Q: The target is the Myb-like domain-containing protein of Aphanomyces astaci, possibly just one domain of it.

Target sequence: MATASKRRFTEEEDVMLLREVNARMPFRVRRGAVMDAWAEVAAALLSHEDFDRPGFDAKRAHNRFTLLLEGHRGDNRESMRASGVDEEYSEKMQLLDELLSAYDDNKAAERGRLEEAQREADRIESLG

Starting minibinder: QDLLEEAFEAFYEEWMESDPDLEDDLDDEAGGDPSRKRKIRRKLRDAAREWFDDWIDEYLRSQ

In silico complex, binder last:
Amino acid sequence: MATASKRRFTEEEDVMLLREVNARMPFRVRRGAVMDAWAEVAAALLSHEDFDRPGFDAKRAHNRFTLLLEGHRGDNRESMRASGVDEEYSEKMQLLDELLSAYDDNKAAERGRLEEAQREADRIESLG
Amino acid sequence: QDLLEEAFEAFYEEWMESDPDLEDDLDDEAGGDPSRKRKIRRKLRDAAREWFDDWIDEYLRSQ
């Protein structure tokens, strides 16, 4: 008799998600397109027979990605303190390294644009 | 402005409730470390706010 199994993500599922995020970079799209970009990630995953998660959607894809990314950020910080050597450098870790860098670069670029816009607004306000 | 914060809080509550595995997944990722859990949860909330802002912008544009 099969027992109820937990609905935890497997490493295979996480790699499939991270591959799609790496291909589509949904956090880079313009304002107003973010929800559609994450929906495309979820739809691509649902099209695969090996990704059997009925009800998976844009929100869940975004949430899982955020958990994996921030967990990896924390692991990198601790790994550099404890050891510089791992037994194996997995595809999951490769994807997360690349995505963490891309995500942080995008956030820095957004901050730069916001700071530039603020300086322009301050200039305009000072003319009044 | 206070209305937007109230709207976000309602959005975030629904966001967390609509993904019923999220809290368990967060616990697993935190590995029993309360500090790590708080850091990741804060990032989840920040991400939800960005999504909320994007959704609000799209809704207003579509009106």

A: Every structure and binding outcome here is a computed prediction, not a measurement.

Q: Is the interaction with the target likely to be reinforced by the binder changes L22->G + K39->A + A47->R?

A: No, likely undermined. Glycine in helix 2 gives up L22's packing against target N63 and L67. In helix 3, R47 reaches target H62, Y103 and E70, while position 39 has no steady partner either way. Losing the leucine may outweigh the arginine's gains, but the changes are not separated.

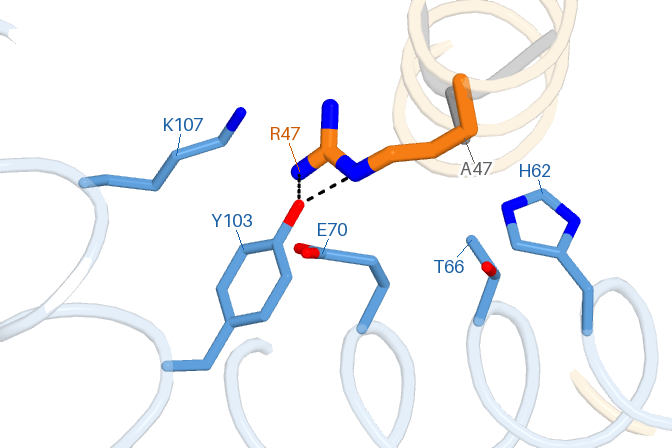
A47->R beside target H62, E70 and Y103, with the old side chain gray, the new one orange and target residues blue. The close-ups each come from a single predicted structure, whose polar contacts are dashed; the text counts only contacts that most of the models share.

Q: Does L26->V + D28->E reduce the binder's affinity?

A: No, predicted affinity seems steady. In helix 2, the shorter valine only grazes target L67, while glutamate keeps the salt bridge to target R8 and adds packing. The incumbent stays.

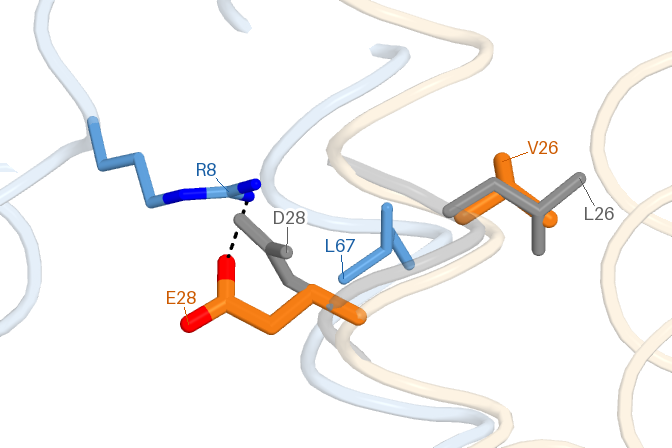
L26->V + D28->E with target R8 and L67.

Q: How is the thermodynamic favourability of binding affected by W15->G?

A: It is predicted to be about the same. The helix 1 tryptophan lies against target K59, H62 and N63, hydrogen-bonding to the last, and glycine loses nearly all of this. Binder F11 and W51 now meet K59, perhaps compensating. The change is not kept.

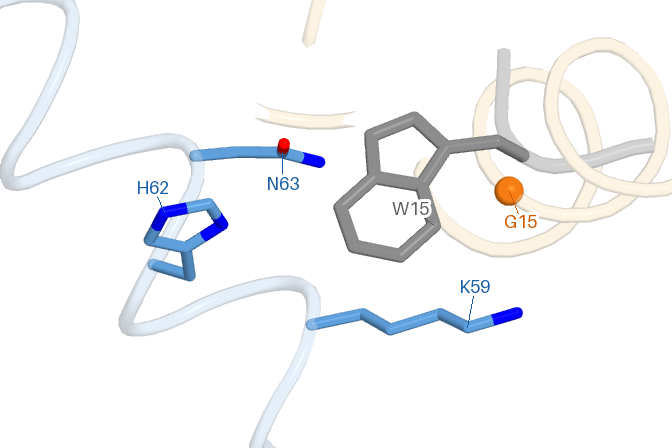
W15->G with target K59, H62 and N63.

Q: Is binding impaired by L44->Q?

A: No, it's predicted to be preserved. Glutamine rests against target T66 and L67 just as leucine does, so this helix 3 site seems to accept a polar side chain of similar size. The incumbent keeps leucine.

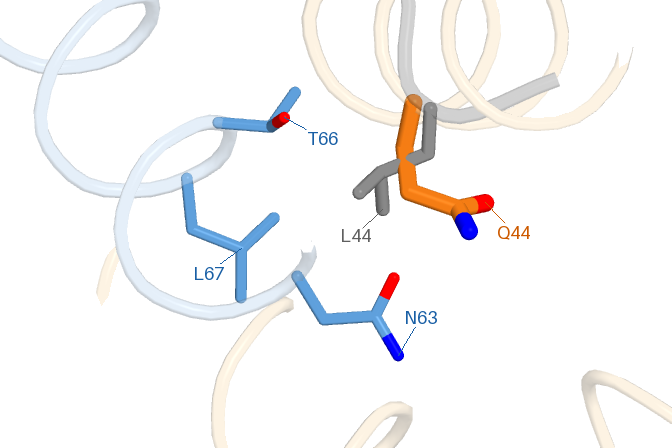
L44->Q with target N63, T66 and L67.

Q: Does S18->D + D25->I + D28->S weaken binding?

A: Yes, greatly, in the prediction. At binder position 18, a hydrogen bond to target K59 becomes salt bridges to K59 and R60, but the new charge also lies near the target's D57. I25 gains packing on target F9 and L67, and S28 loses the R8 salt bridge. Repulsion and the lost bridge may contribute, though neither is isolated.

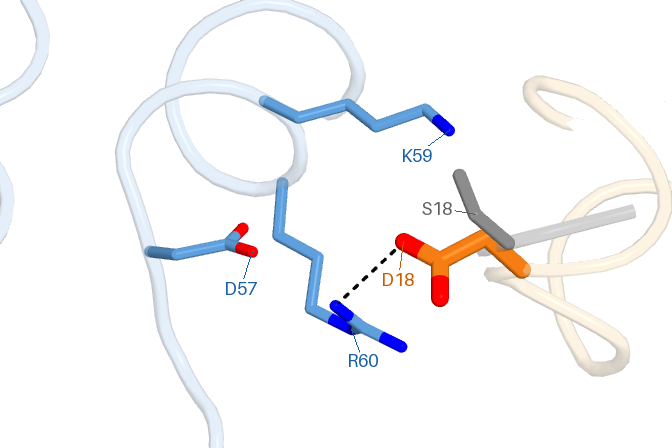
S18->D with target D57, K59 and R60.

Q: If D33->L + D54->R were the only difference from the incumbent, would binding remain the same?

A: No, it is expected to decrease. Leucine in the binder's loop removes a like-charge encounter with target E78, which should be harmless. In helix 3, arginine gains a salt bridge to target E110 but loses D54's hydrogen bonds to the backbone of target G32 and V34. That loss is the likelier cause, since a short carboxylate suits exposed backbone amides.

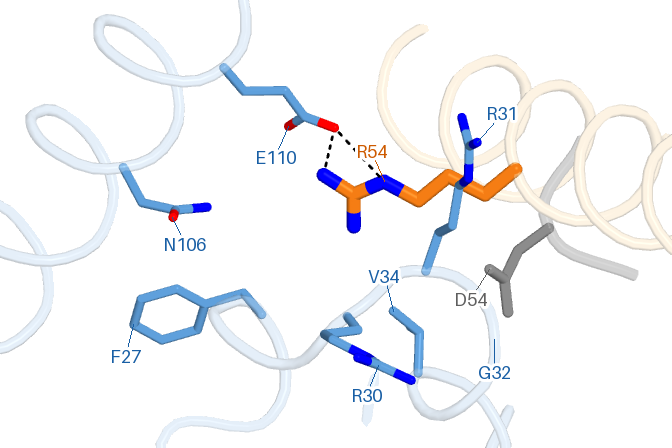
D54->R with target G32, V34 and E110.

Q: Is the interaction likely to be reinforced by L22->N?

A: No, likely undermined. Asparagine hydrogen-bonds to target N63 but gives up leucine's packing there and on L67. Binder W15 and D19 also lose their bonds to N63. As a lone change, this suggests that a nonpolar side chain serves the site better.

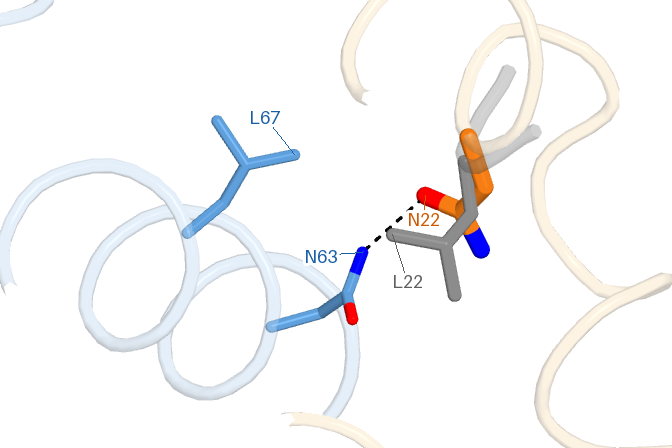
L22->N with target N63 and L67.

Q: Does L22->K + D25->P reduce affinity?

A: Yes, predicted affinity drops sharply. The binder has no reliable placement, so new contacts cannot be read. Lysine puts a charge where leucine meets target L67, and proline may disrupt helix 2. Either could be responsible.

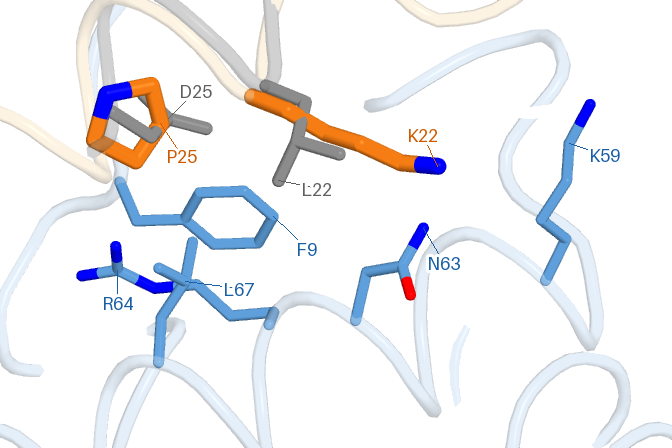
L22->K + D25->P with target F9, N63, R64 and L67.

Q: How is the favourability of binding affected by E29->I + E58->R?

A: It goes up in the prediction, and this mutant becomes the incumbent. In helix 2, E29 lies against target G71 near the like-charged D75, whereas isoleucine removes that charge and meets L67. In helix 3, E58 only brushes target G32, whereas arginine bonds to its backbone and pairs with target D36. Both look helpful, but their shares are unknown.

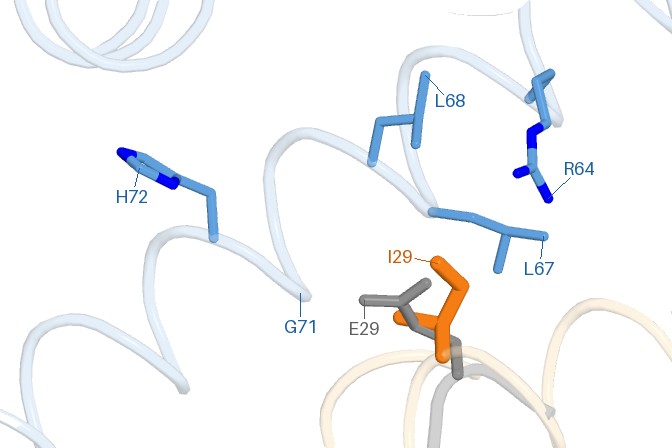
E29->I with target R64, L67 and G71.

Q: Is binding impaired by L22->D?

A: Yes, it's predicted to be badly impaired. Aspartate touches and hydrogen-bonds to target N63 but loses L67, and binder D19 loses its bond to N63. A charge beside this nonpolar patch is probably costly to shield from water.

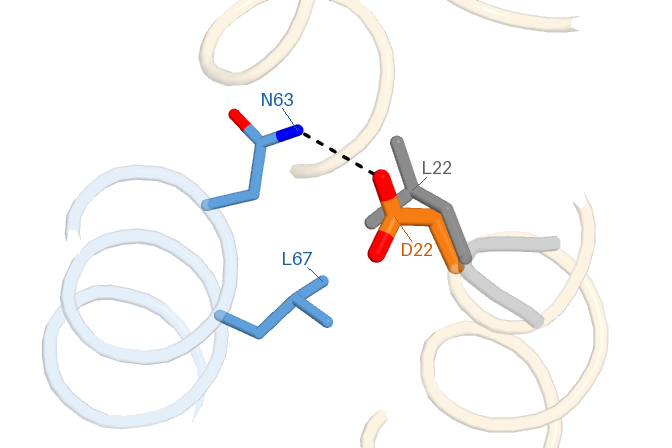
L22->D with target N63 and L67.

Q: Does R36->L weaken binding?

A: No, modelled binding looks unaffected. The helix 3 arginine bonds to the backbone of target G71, lies against G74 and pairs with D75, while leucine makes only glancing contact. Those polar links may add little, perhaps because water competes for them. The incumbent retains R36.

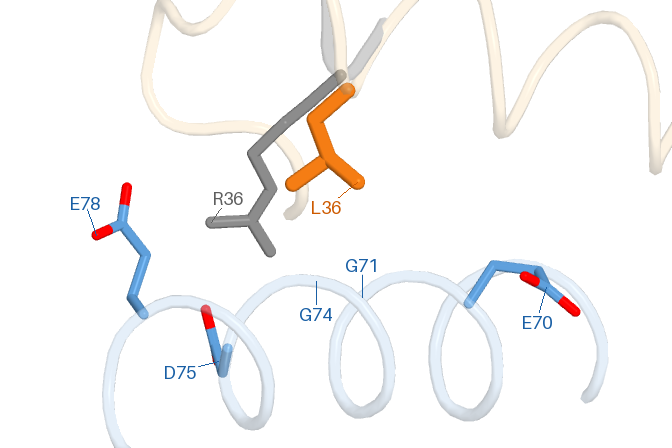
R36->L with target G71, G74 and D75.

Q: If D24->R were the only difference from the incumbent, would binding remain the same?

A: No, it is expected to increase, and the change is carried forward. The helix 2 aspartate has no steady partner. Arginine reaches the target's N-terminal loop, bonding to the K6 backbone and lying against R8, while binder D21 gains bonds to target S5 and K6. Securing this loop apparently outweighs the like charge of R8.

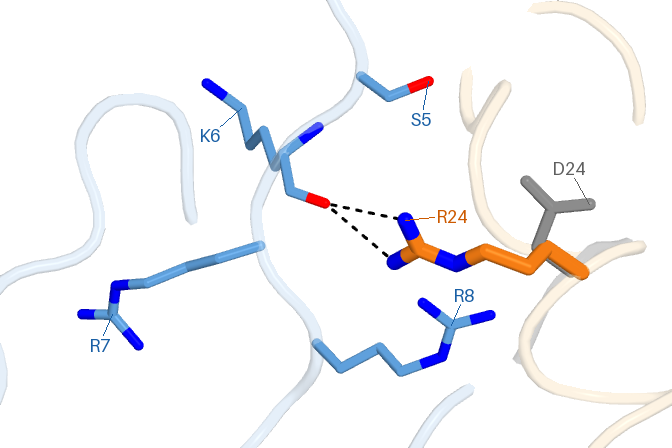
D24->R with target S5, K6, R7 and R8.

Q: Is the interaction likely to be reinforced by L22->Y + E50->D?

A: No, likely undermined, and by a lot. Tyrosine keeps contact with target L67 but loses N63, and binder S18 loses its backbone bond to target R60. D50 in helix 3 retains the salt bridge to target K107. An overly bulky ring is the likelier explanation, though it is not tested alone.

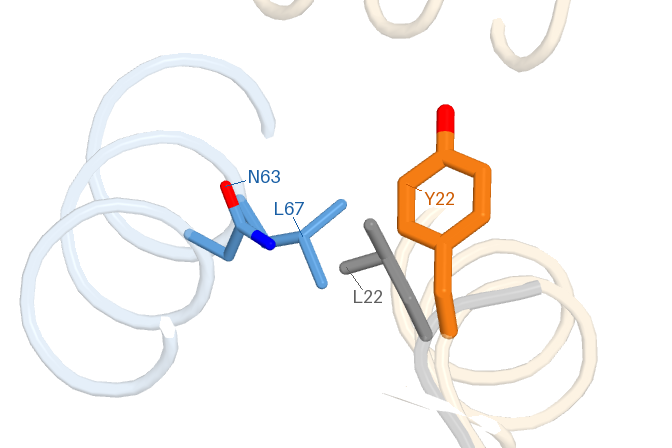
L22->Y with target N63 and L67.

Q: Does M16->F reduce affinity?

A: Yes, predicted affinity seems to decrease. Neither side chain at this helix 1 position steadily touches the target. Binder D19 loses its hydrogen bond to target N63, but the contacts offer no clear explanation.

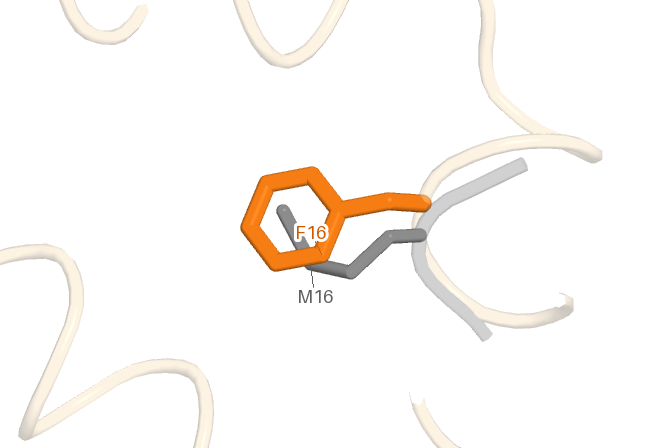
M16->F, with no target residue close enough to be drawn.

Q: How is the favourability of binding affected by L26->A + D28->A + D57->E?

A: It is predicted to go up, making this the new incumbent. The alanines give up packing on target L67 and the salt bridge to target R8. In helix 3, the longer E57 settles against target R31 and G32, which binder D57 only grazes. That reach may help, as may alanine's preference for helices, but no change can be credited alone.

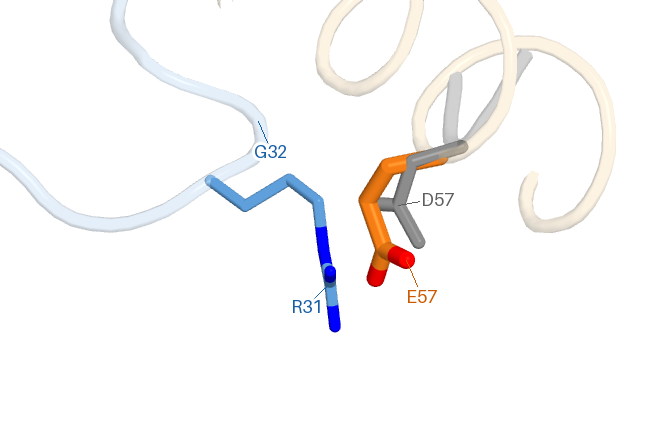
D57->E with target R31 and G32.

Q: Is binding impaired by S18->M + D21->K?

A: Yes, the prediction is that it's impaired. Methionine replaces serine's hydrogen bond to target K59 with packing, and binder W15 loses its backbone bond to K59. K21 in helix 2 adds contact with target S5 while staying against K6, but brings positive charge to a basic loop. Either change could carry the cost.

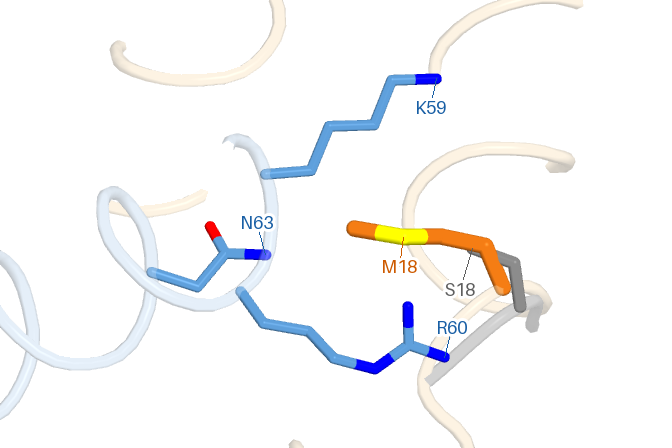
S18->M with target K59, R60 and N63.

Q: Does R58->L weaken binding?

A: No, computed binding looks unaffected. Leucine stays against target G32 but loses the backbone hydrogen bond, the M35 contact and the D36 salt bridge. The earlier gain from E29->I + E58->R may therefore not depend on arginine's polar contacts. R58 stays in the incumbent.

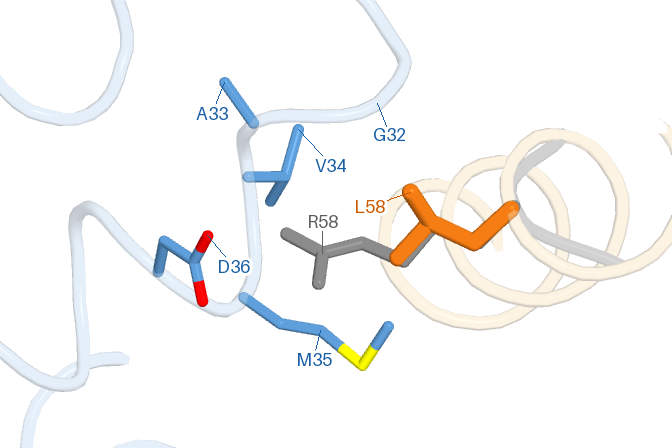
R58->L with target G32, M35 and D36.

Q: If S18->E were the only difference from the incumbent, would binding remain the same?

A: Yes, it is expected to remain about the same. Glutamate exchanges the hydrogen bond to target K59 for a salt bridge and keeps the backbone bond to R60. Negative charge itself therefore seems acceptable here. The change is not kept.

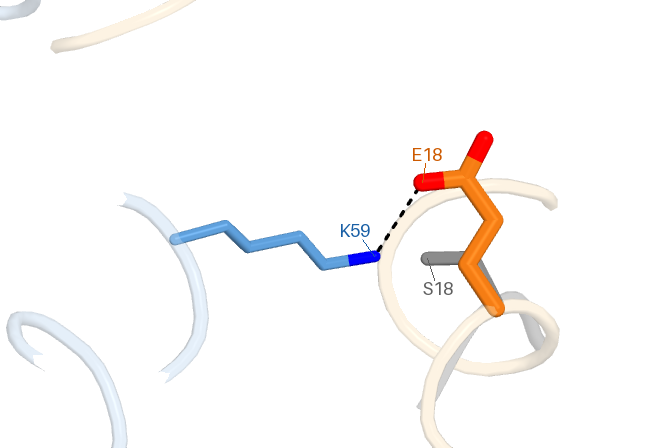
S18->E with target K59.

Q: Which design is best overall?

A: The incumbent carrying D24->R + L26->A + D28->A + E29->I + D57->E + E58->R. Its predicted binding is far better than the start's, with a confidently modelled interface.

Its sequence: QDLLEEAFEAFYEEWMESDPDLERDADAIAGGDPSRKRKIRRKLRDAAREWFDDWIERYLRSQ

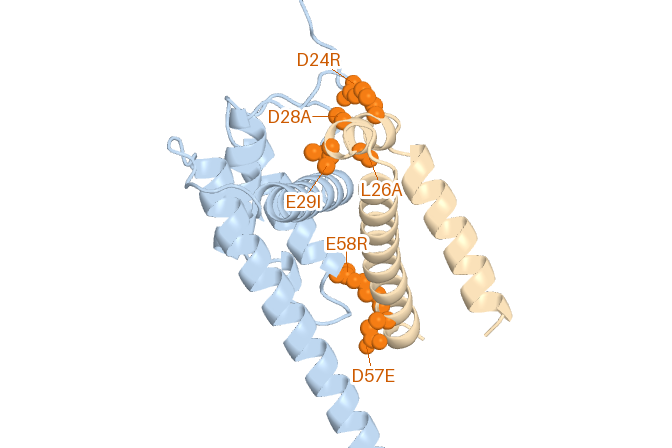
The final complex, with the target pale blue, the binder pale orange and side chains that differ from the start as orange spheres.

Q: What does this target want from a binder?

A: The predictions most clearly favour leucine at binder position 22, against target N63 and L67. Asparagine and aspartate each do worse alone, and mutants containing glycine, lysine or tyrosine there also lose ground.

They favour arginine at binder position 24, reaching the target's N-terminal loop. Along the target's R31 to M35 stretch, the best design uses binder D54 for backbone hydrogen bonds and E57 and R58 for packing, though support for these comes from combined changes and leucine serves as well at 58. Binder I29 belongs to a favoured pair but has no steady contact in the final model. Binder position 18 suits serine or glutamate, both polar partners for target K59.

Binder W51 against target M35, A58, K59 and H62, and the acid at position 50 paired with target K107, are part of the modelled interface, but their necessity is untested. Binder W15, R36 and L44 each tolerate the replacement tried, so a visible contact need not be essential.

The predictions argue against polar or charged residues at binder position 22 and phenylalanine at 16. Less certainly, they disfavour a bulky ring at 22, proline in helix 2 and charge reversal at 54.